# A helical minibinder against holo-[acyl-carrier-protein] synthase

The surface covered in this study is a stretch of helices and an adjoining loop, where aromatic and aliphatic side chains lie among charged ones. It belongs to holo-[acyl-carrier-protein] synthase from an unclassified gammaproteobacterium, and the binder is a helical protein of 67 residues. All structures and outcomes are computed predictions, untested by experiment.

Target sequence: MVIKGVGIDLVENKRIKRLYDTYGLKFASKILGTAELNEFNKSNDKIGYLSKRFASKEALSKAIGIGLYREGLSPKLIEITHNDNGKPYFKENAILKNVMKKYLVNSFSLSISDTSDYSTAVVISE

Starting binder: SSELKRLIKAVDKSSEGLLFEVVMAVLIFFDENKGKDPEAIRDLIRALSESPNEEFRRVAEVLKKEQ

Structure prediction before any mutation:
């Protein structure tokens, strides 16, 4: 087991709220993939949903060592889902797998936490 | 348009505090105008490409490929 990188991100929920209040689903669709948008539309906490997903995807990019919007890593193309126990993980679609192969990353671990004001995520790449 | 270009210049001269918001506005503007207003898209990409801010230059390269 070799840790390749660690990424952490902290997002102020108010910044997400301003963008969502201004742009609505146009903004949400820049952050969320199709499956995530379906969950988002049903969510009772839309700002918290968006904030946590963005923080998680930003943390992923940091854990790999490349910025979002490089190598096809736009936020909407990186989907987060949950296992049967509710643990979040990144769906390894073709885009993410290509980046993992290029940067010699075998797996990711993701943890998400939030308050009313902030959302944070940590990603460990191995 | 002219307001978005002004915002791009403002980030070029100030801290990165506005970068996230400006990038999101740029991406939304691109989607709303691609295939509808080619001059606006060319102007946007040129403004991003000419930025001293590396993040804006990177966004320009992404948008060039999505045309």
């Amino acid at each position: 087991m070799v840790i390749k990188g660690v990424g952490i991100d902290l997002v102020e929920n108010k910044r997400i709220k301003r963008l969502y209040d201004t742009y609505g689903l146009k903004f949400a669709s820049k952050i969320l993939g199709t499956a995530e948008l379906n969950e988002f539309n049903k969510s009772n906490d839309k700002i918290g949903y968006l904030s946590k997903r963005f923080a998680s995807k930003e943390a992923l990019s940091k854990a790999i060592g490349i910025g979002l919007y490089r190598e096809g890593l736009s936020p909407k193309l990186i989907e987060i889902t949950h296992n049967d126990n509710g643990k979040p993980y990144f769906k390894e679609n073709a885009i993410l797998k290509n980046v993992m192969k290029k940067y010699l990353v075998n797996s990711f671990s993701l943890s998400i936490s939030d308050t009313s004001d902030y959302s944070t995520a940590v990603v460990i790449s191995e | 348009s002219s307001e978005l270009k002004r915002l791009i210049k403002a980030v070029d001269k100030s801290s990165e505090g506005l970068l996230f918001e400006v990038v999101m506005a740029v991406l939304i503007f691109f989607d709303e105008n691609k295939g509808k207003d080619p001059e606006a898209i060319r102007d946007l990409i040129r403004a991003l490409s000419e930025s001293p801010n590396e993040e804006f230059r990177r966004v320009a390269e992404v948008l060039k490929k999505e045309q």

Each design is made from, and compared with, the best one so far, called the current lead. Edits are always in the binder, and residues of the synthase are marked as the target's.

## 1. Phe20Val and Glu21Tyr

With Phe20Val and Glu21Tyr, the binder is predicted to hold the target more loosely. The edits shrink an aromatic side chain and replace an acid in helix 2. Neither this design nor the start settles into a reliable pose, so contacts cannot explain the loss. The start remains the current lead.

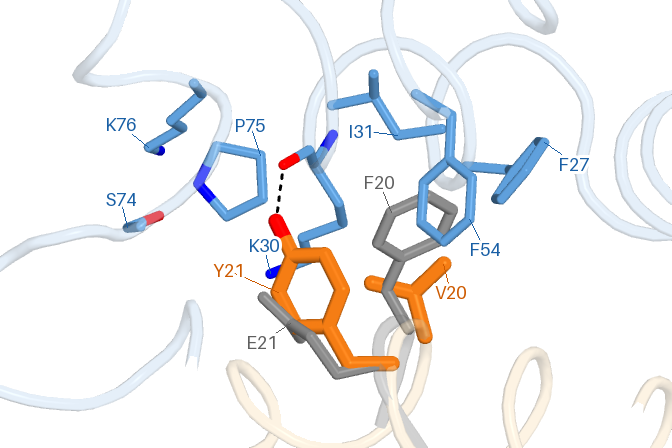
Phe20Val and Glu21Tyr near target Phe27, Lys30 and Phe54, with the old binder laid onto the new pose, old side chains in gray, new ones in orange and target residues in blue. Only one of the repeated predictions is pictured each time, with dashes for its possible hydrogen bonds; the description keeps to bonds found in a majority of the models.

## 2. Glu55Arg

Glu55Arg brings a large gain in predicted affinity. A credible pose now emerges, in which Arg55, in helix 4, forms a salt bridge with target Glu58 and lies against target Tyr69. The original glutamate would presumably be repelled there, whereas arginine offers both the opposite charge and a long stem for the ring to rest on. This design becomes the current lead.

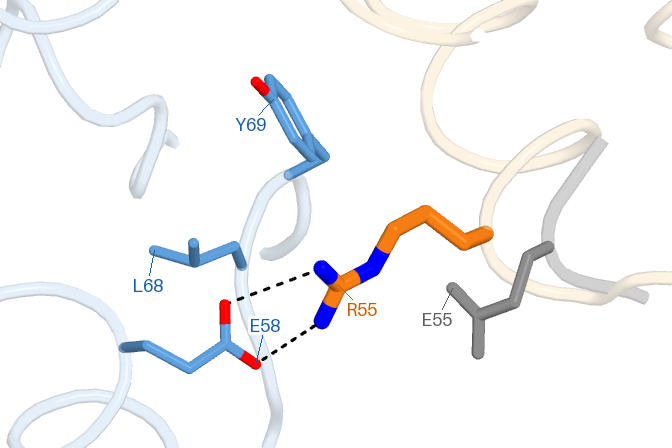
Glu55Arg with target Glu58, Leu68 and Tyr69.

## 3. Val23Thr and Arg58Ala

Consider Val23Thr with Arg58Ala: predicted affinity is raised. Thr23, in helix 2, touches target Tyr69 as valine did. In helix 4, Arg58 placed its positive charge near target Arg70; alanine removes that charge while still contacting target Tyr69 and Arg70. Relief of repulsion is a plausible cause, though neither edit is tested alone. Both are carried forward.

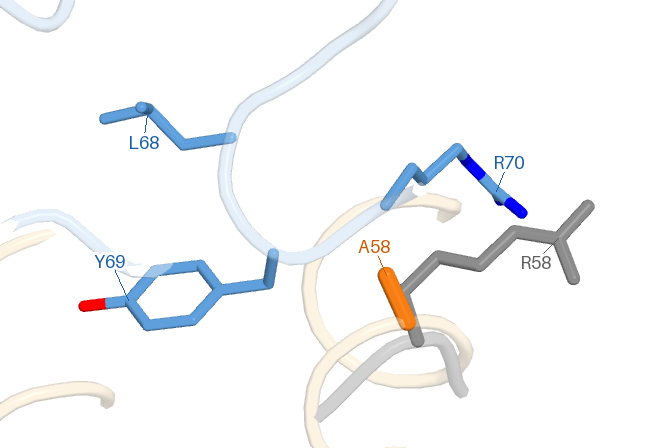
Arg58Ala with target Leu68, Tyr69 and Arg70.

## 4. Arg55His and Val62Trp

The Arg55His, Val62Trp variant is predicted to bind worse. Histidine, shorter and mostly neutral, keeps the contact with target Tyr69 but gives up the salt bridge to target Glu58. Trp62, further along helix 4, reaches beyond target Tyr69 to Gly72, Leu73 and Ser74, while binder Ala58 loses touch with the tyrosine. The wider footprint apparently fails to repay these losses, and both edits are dropped.

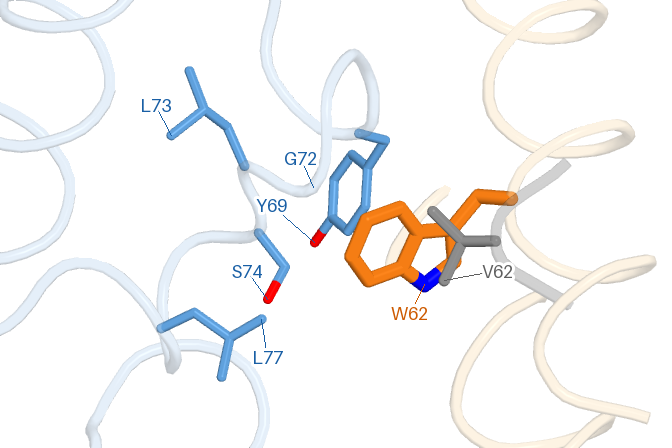
Val62Trp with target Tyr69, Gly72, Leu73 and Ser74.

## 5. Ser14Asp, Ala25Ile, Glu32Asp and Arg42Asn

Against the current lead, the variant with Ser14Asp, Ala25Ile, Glu32Asp and Arg42Asn wins on predicted affinity. In helix 2, Ala25 only grazed target Tyr23, and the larger isoleucine now packs against it. Asp32 preserves the glutamate's salt bridge to target Lys26. Positions 14, in a loop, and 42, in helix 3, make no lasting target contact before or after. The added packing is the most visible change, but the gain belongs to the group, and all four edits stay.

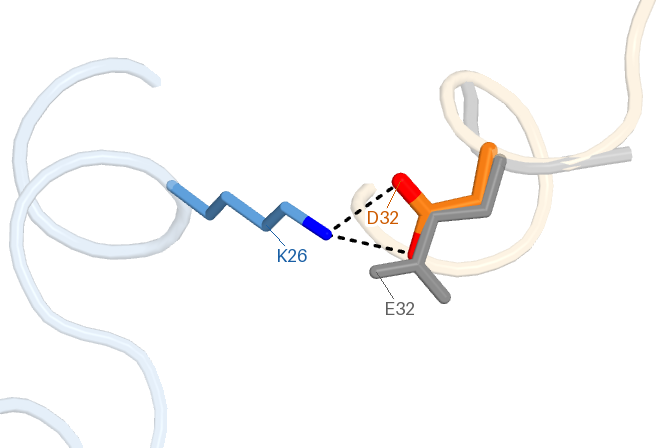
Glu32Asp with target Lys26.

## 6. Lys13Ala

With Lys13Ala, the binder is expected to bind much like the current lead. Neither side chain at this helix 1 position engages the target consistently, which fits the indifference. Lys13 is retained.

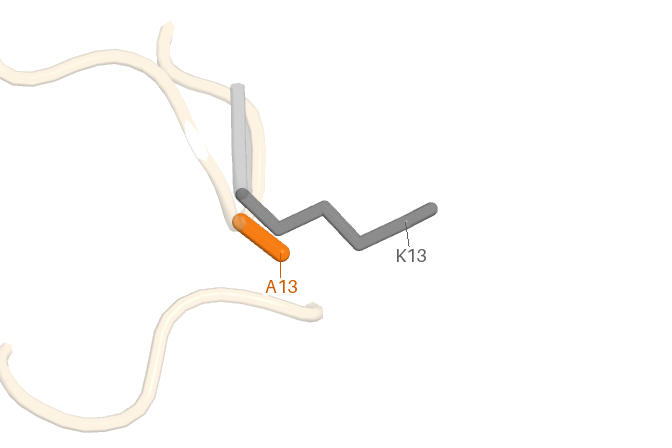
Lys13Ala, with no target residue near enough to be drawn.

## 7. Met24Leu and Ile28His

Met24Leu with Ile28His causes a large loss in computed affinity, and the pose becomes uncertain. In the current lead, Met24 contacts target Leu19, Phe27 and Ile31, while Ile28, a turn along helix 2, lies among target Tyr23, Lys26, Phe27 and Lys30. A branched leucine may fit less well than flexible methionine, and a polar histidine may suit this largely nonpolar patch poorly. The effects cannot be separated, and neither edit is kept.

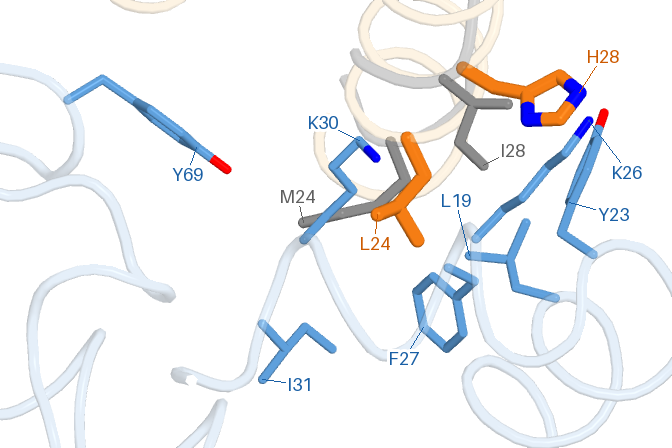
Met24Leu and Ile28His near target Leu19, Tyr23, Phe27 and Ile31, with the variant laid onto the earlier design's pose.

## 8. Met24Gly and Arg55Tyr

Under Met24Gly and Arg55Tyr, modelled affinity is sharply lowered, and no dependable pose remains. Glycine removes the side chain that covered target Leu19, Phe27 and Ile31, and it tends to destabilize helices. Tyrosine cannot reproduce the salt bridge to target Glu58. Either could account for the result, and the current lead stands.

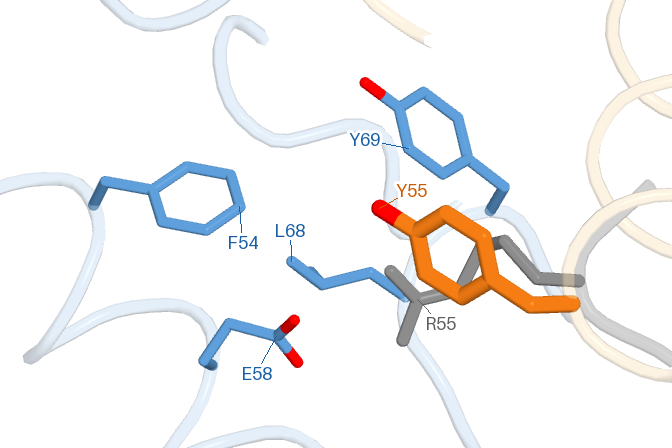
Arg55Tyr with target Phe54, Glu58, Leu68 and Tyr69.

## 9. Asp31Asn and Glu66Thr

The Asp31Asn, Glu66Thr variant is predicted to bind worse. Asp31, in helix 2, formed a salt bridge with target Lys30, which the neutral asparagine merely brushes. In helix 4, Thr66 loses the glutamate's faint contact with target Lys76. Binder Arg57 no longer lies near the like charge of target Arg70, but the broken salt bridge probably matters more. Both edits are discarded.

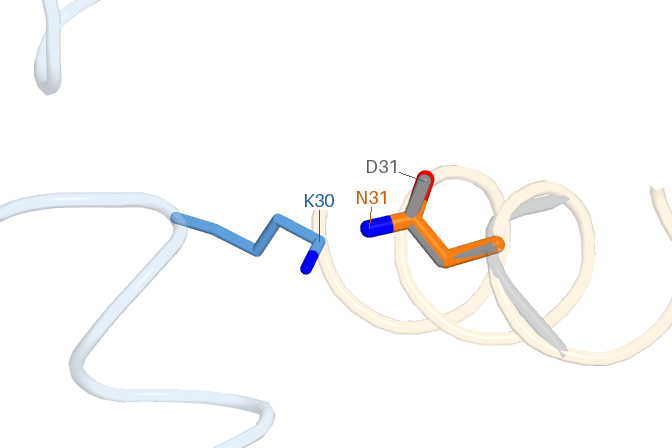
Asp31Asn with target Lys30.

## 10. Asp12Gln and Val26Ser

Against the current lead, Asp12Gln with Val26Ser comes out ahead in computed affinity. Neither position, in helices 1 and 2 respectively, holds a steady target contact before or after. Elsewhere, binder Met24 gains target Phe54 and binder Ile25 gains target Leu19. A small shift in how helix 2 sits may be responsible, but the edited residues offer no direct explanation. This design becomes the current lead.

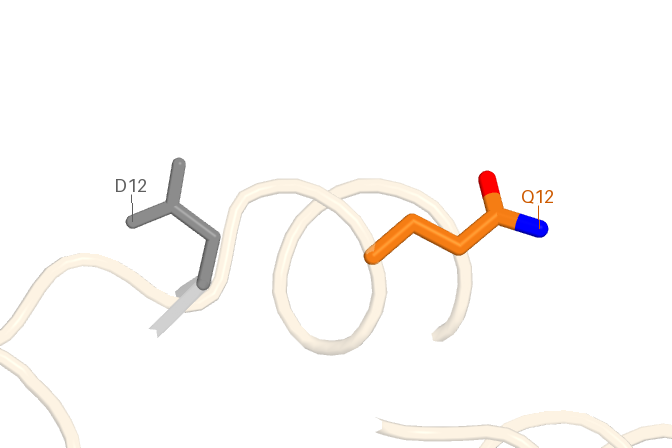
Asp12Gln, with the old binder laid onto the new pose and no target residue close enough to be drawn.

## 11. Ala58Asp

With Ala58Asp, the binder is predicted to hold the target about as tightly as before. Aspartate keeps the contacts with target Tyr69 and Arg70 and adds a salt bridge to the latter, and binder Arg57 is no longer close to that arginine. The cost of stripping water from the charges, or aspartate's weaker preference for helices, may cancel the benefit. Ala58 stays.

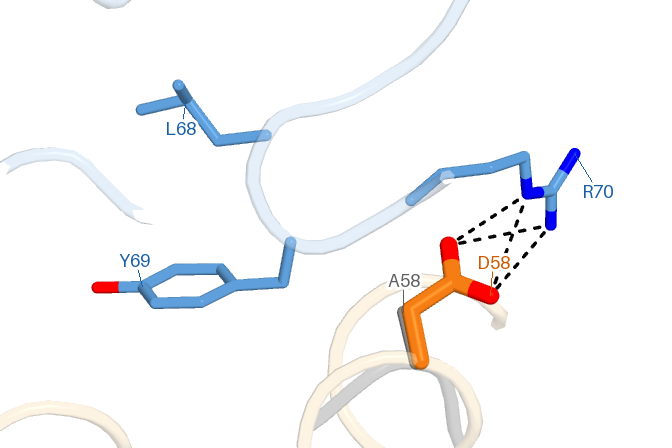
Ala58Asp with target Leu68, Tyr69 and Arg70.

## 12. Ile25Leu

Ile25Leu makes no real difference to predicted affinity. Leucine still rests on target Tyr23 but loses target Leu19. Meanwhile binder Asp31 gains packing against target Lys30, and binder Arg57 is no longer near target Arg70. The position seems to accept either aliphatic shape, and Ile25 is retained.

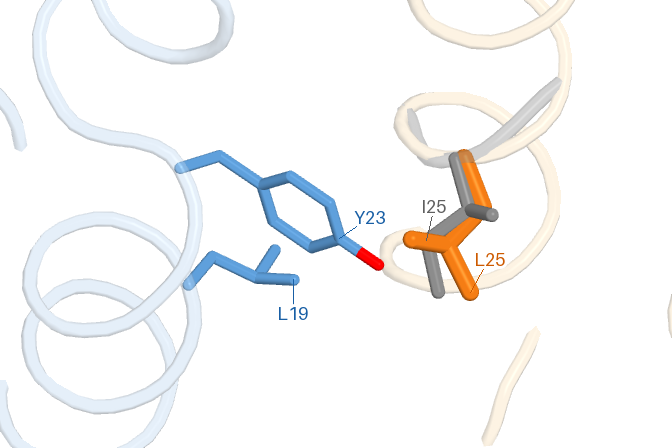
Ile25Leu with target Leu19 and Tyr23.

## 13. Glu21Leu and Val62Met

Consider Glu21Leu with Val62Met: predicted affinity falls steeply. Leu21 still touches target Leu19 but cannot make the glutamate's salt bridge to target Arg15. The backbone hydrogen bond from binder Gly17 to that arginine also disappears, as does the contact of binder Ile25 with target Leu19. Met62 meets target Tyr69 as valine did. The contacts suggest a loosened start of helix 2, and neither edit is kept.

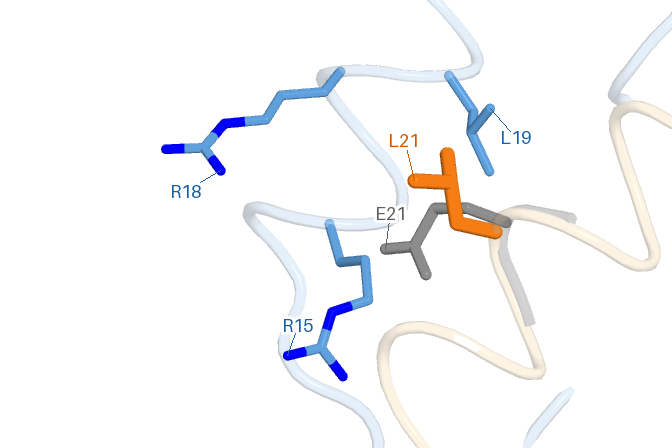
Glu21Leu with target Arg15, Arg18 and Leu19.

## 14. Leu27Ile, Ile28Lys, Arg55Gly and Ala58Glu

The variant with Leu27Ile, Ile28Lys, Arg55Gly and Ala58Glu is expected to bind far worse, and its placement is unreliable. In the current lead, Leu27 spans target Lys30 and Tyr69, and Ala58 touches target Tyr69 and Arg70. Lys28 would bring a positive charge beside target Lys26 and Lys30, while Gly55 forfeits the salt bridge to target Glu58. These last two are likely culprits, but blame cannot be assigned. All four edits are dropped.

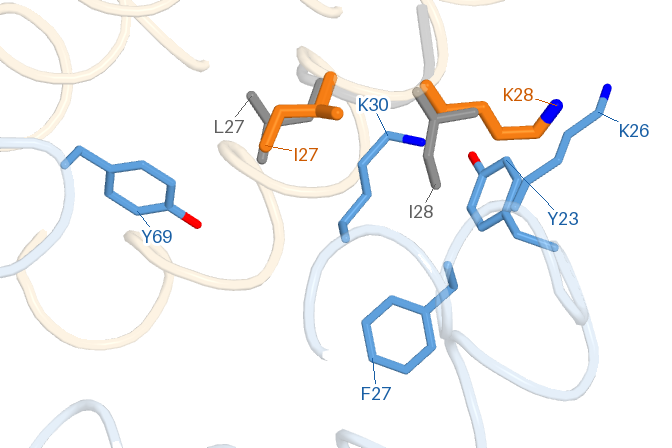
Leu27Ile and Ile28Lys near target Lys26, Phe27, Lys30 and Tyr69, with the variant laid onto the earlier design's pose.

## 15. Arg55Trp and Ala58Ile

Against the current lead, Arg55Trp with Ala58Ile loses on predicted affinity. Tryptophan lies against target Leu68 and Tyr69 but has no charge for target Glu58. Ile58 reaches the same partners as alanine. Binder Asp32 gains packing on target Lys26, but binder Thr23 loses target Tyr69 and binder Met24 loses target Phe54. Nonpolar bulk seems a poor substitute for the salt bridge, and the current lead is unchanged.

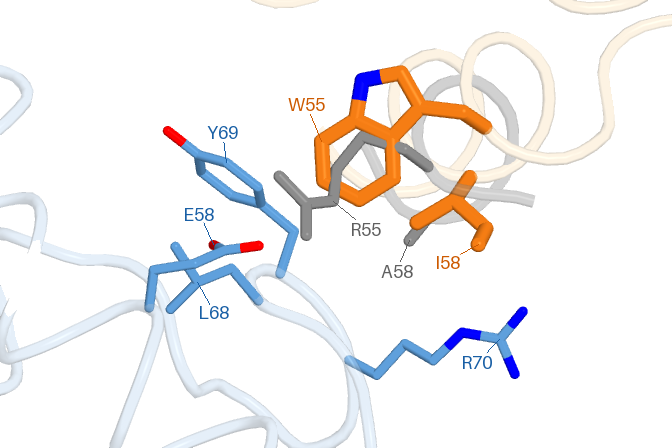
Arg55Trp and Ala58Ile with target Glu58, Leu68, Tyr69 and Arg70.

## 16. Ile28Ser and Ala58Gln

With Ile28Ser and Ala58Gln, the binder is predicted to hold the target much more loosely, without a well-defined pose. Serine is probably too small and polar to fill the space among target Tyr23, Lys26, Phe27 and Lys30. Since position 58 tolerated aspartate beside target Arg70, suspicion falls mainly on Ser28, although glutamine is not tested alone. Neither edit is kept.

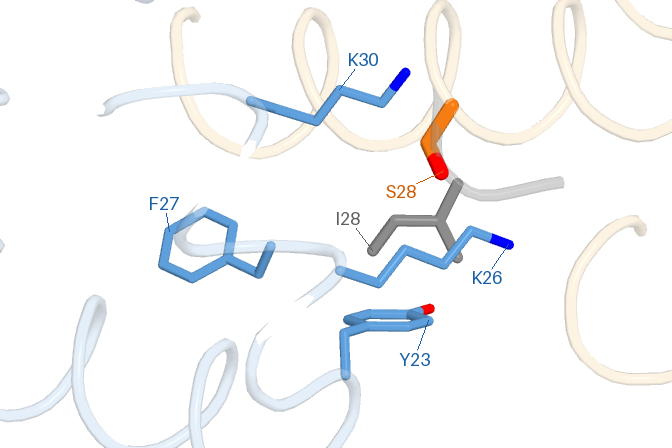
Ile28Ser with target Tyr23, Lys26, Phe27 and Lys30.

## 17. Phe20Lys and Ile28Leu

Phe20Lys with Ile28Leu brings a loss in modelled affinity. Phe20 sat among target Ile16, Leu19, Phe27 and Phe54. Of these, lysine keeps only Phe54, while touching target Glu58 and forming a salt bridge with target Asp9. Leu28 retains all of isoleucine's partners. Binder Met24 trades target Leu19 for Lys30, and binder Gly17 loses its hydrogen bond. The new charge pair apparently cannot replace the aromatic packing, and both edits are set aside.

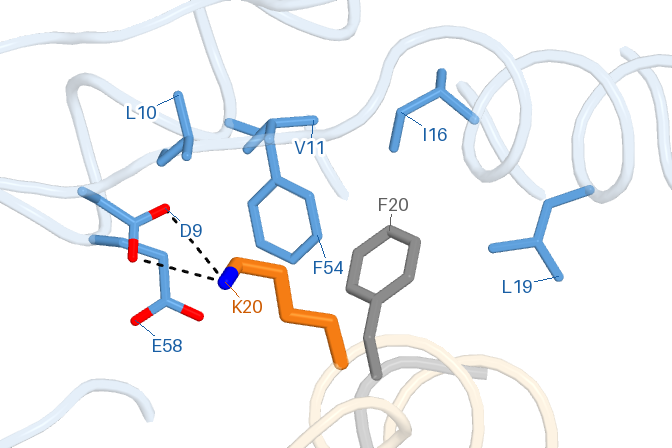
Phe20Lys with target Asp9, Ile16, Leu19, Phe54 and Glu58.

## 18. Phe20Tyr and Glu21Leu

With Phe20Tyr and Glu21Leu, modelled affinity is greatly lowered. Tyrosine keeps target Ile16, Leu19 and Phe54 but loses Phe27. As in design 13, the salt bridge and the Gly17 hydrogen bond to target Arg15 both vanish. Binder Met24 and Ile25 lose target Leu19, and binder Glu16 comes near the like charge of target Asp9. The repeated pattern implicates Glu21Leu, though tyrosine may contribute. Neither edit is adopted.

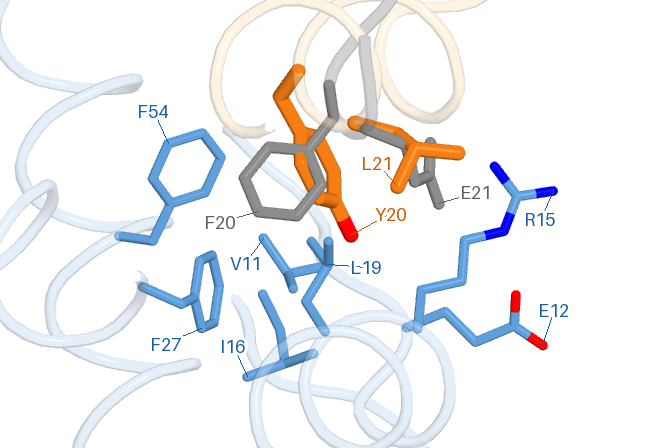
Phe20Tyr and Glu21Leu with target Arg15, Ile16, Leu19, Phe27 and Phe54.

## The resulting binder

Design 10 is the best overall, with a confidently modelled interface and far stronger predicted binding than the start. It carries Asp12Gln, Ser14Asp, Val23Thr, Ala25Ile, Val26Ser, Glu32Asp, Arg42Asn, Glu55Arg and Arg58Ala.

Final binder: SSELKRLIKAVQKDSEGLLFEVTMISLIFFDDNKGKDPEAINDLIRALSESPNERFRAVAEVLKKEQ

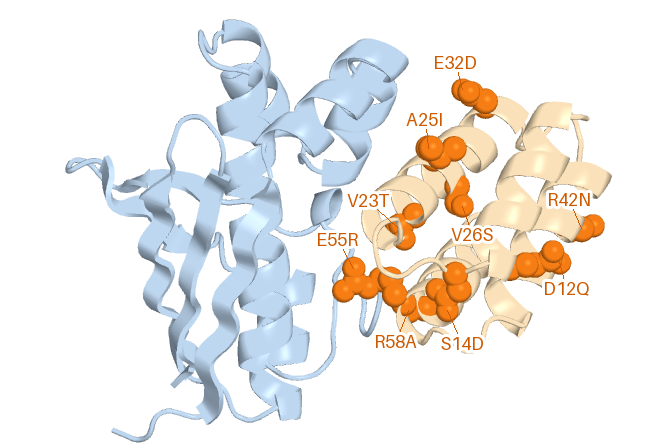
The whole final complex, with the target in pale blue, the binder in pale orange and side chains that differ from the start as orange spheres.

## What this target wants from a binder

The predictions favor a nonpolar stripe along helix 2. Binder Phe20 and Met24 cover target Leu19, Phe27 and Phe54, isoleucine or leucine at 25 meets target Tyr23, and Ile28 fills the space beside target Phe27. Around target Tyr69, they favor the modest side chains of binder Thr23, Leu27, Ala58, Val59 and Val62.

They also favor complementary charges around this core. The clearest case is binder Arg55 facing target Glu58. Binder Glu21 pairs with target Arg15, alongside the Gly17 backbone hydrogen bond, while binder Asp31 pairs with target Lys30 and an acid at 32 with target Lys26. At position 58, alanine and aspartate serve about equally, so an extra salt bridge need not help.

The changes to avoid, judged mostly from combined edits, are replacing Arg55, neutralizing Glu21 or Asp31, substituting Phe20 or Met24, placing a polar or charged residue at 28, and leaving a positive charge at 58 beside target Arg70.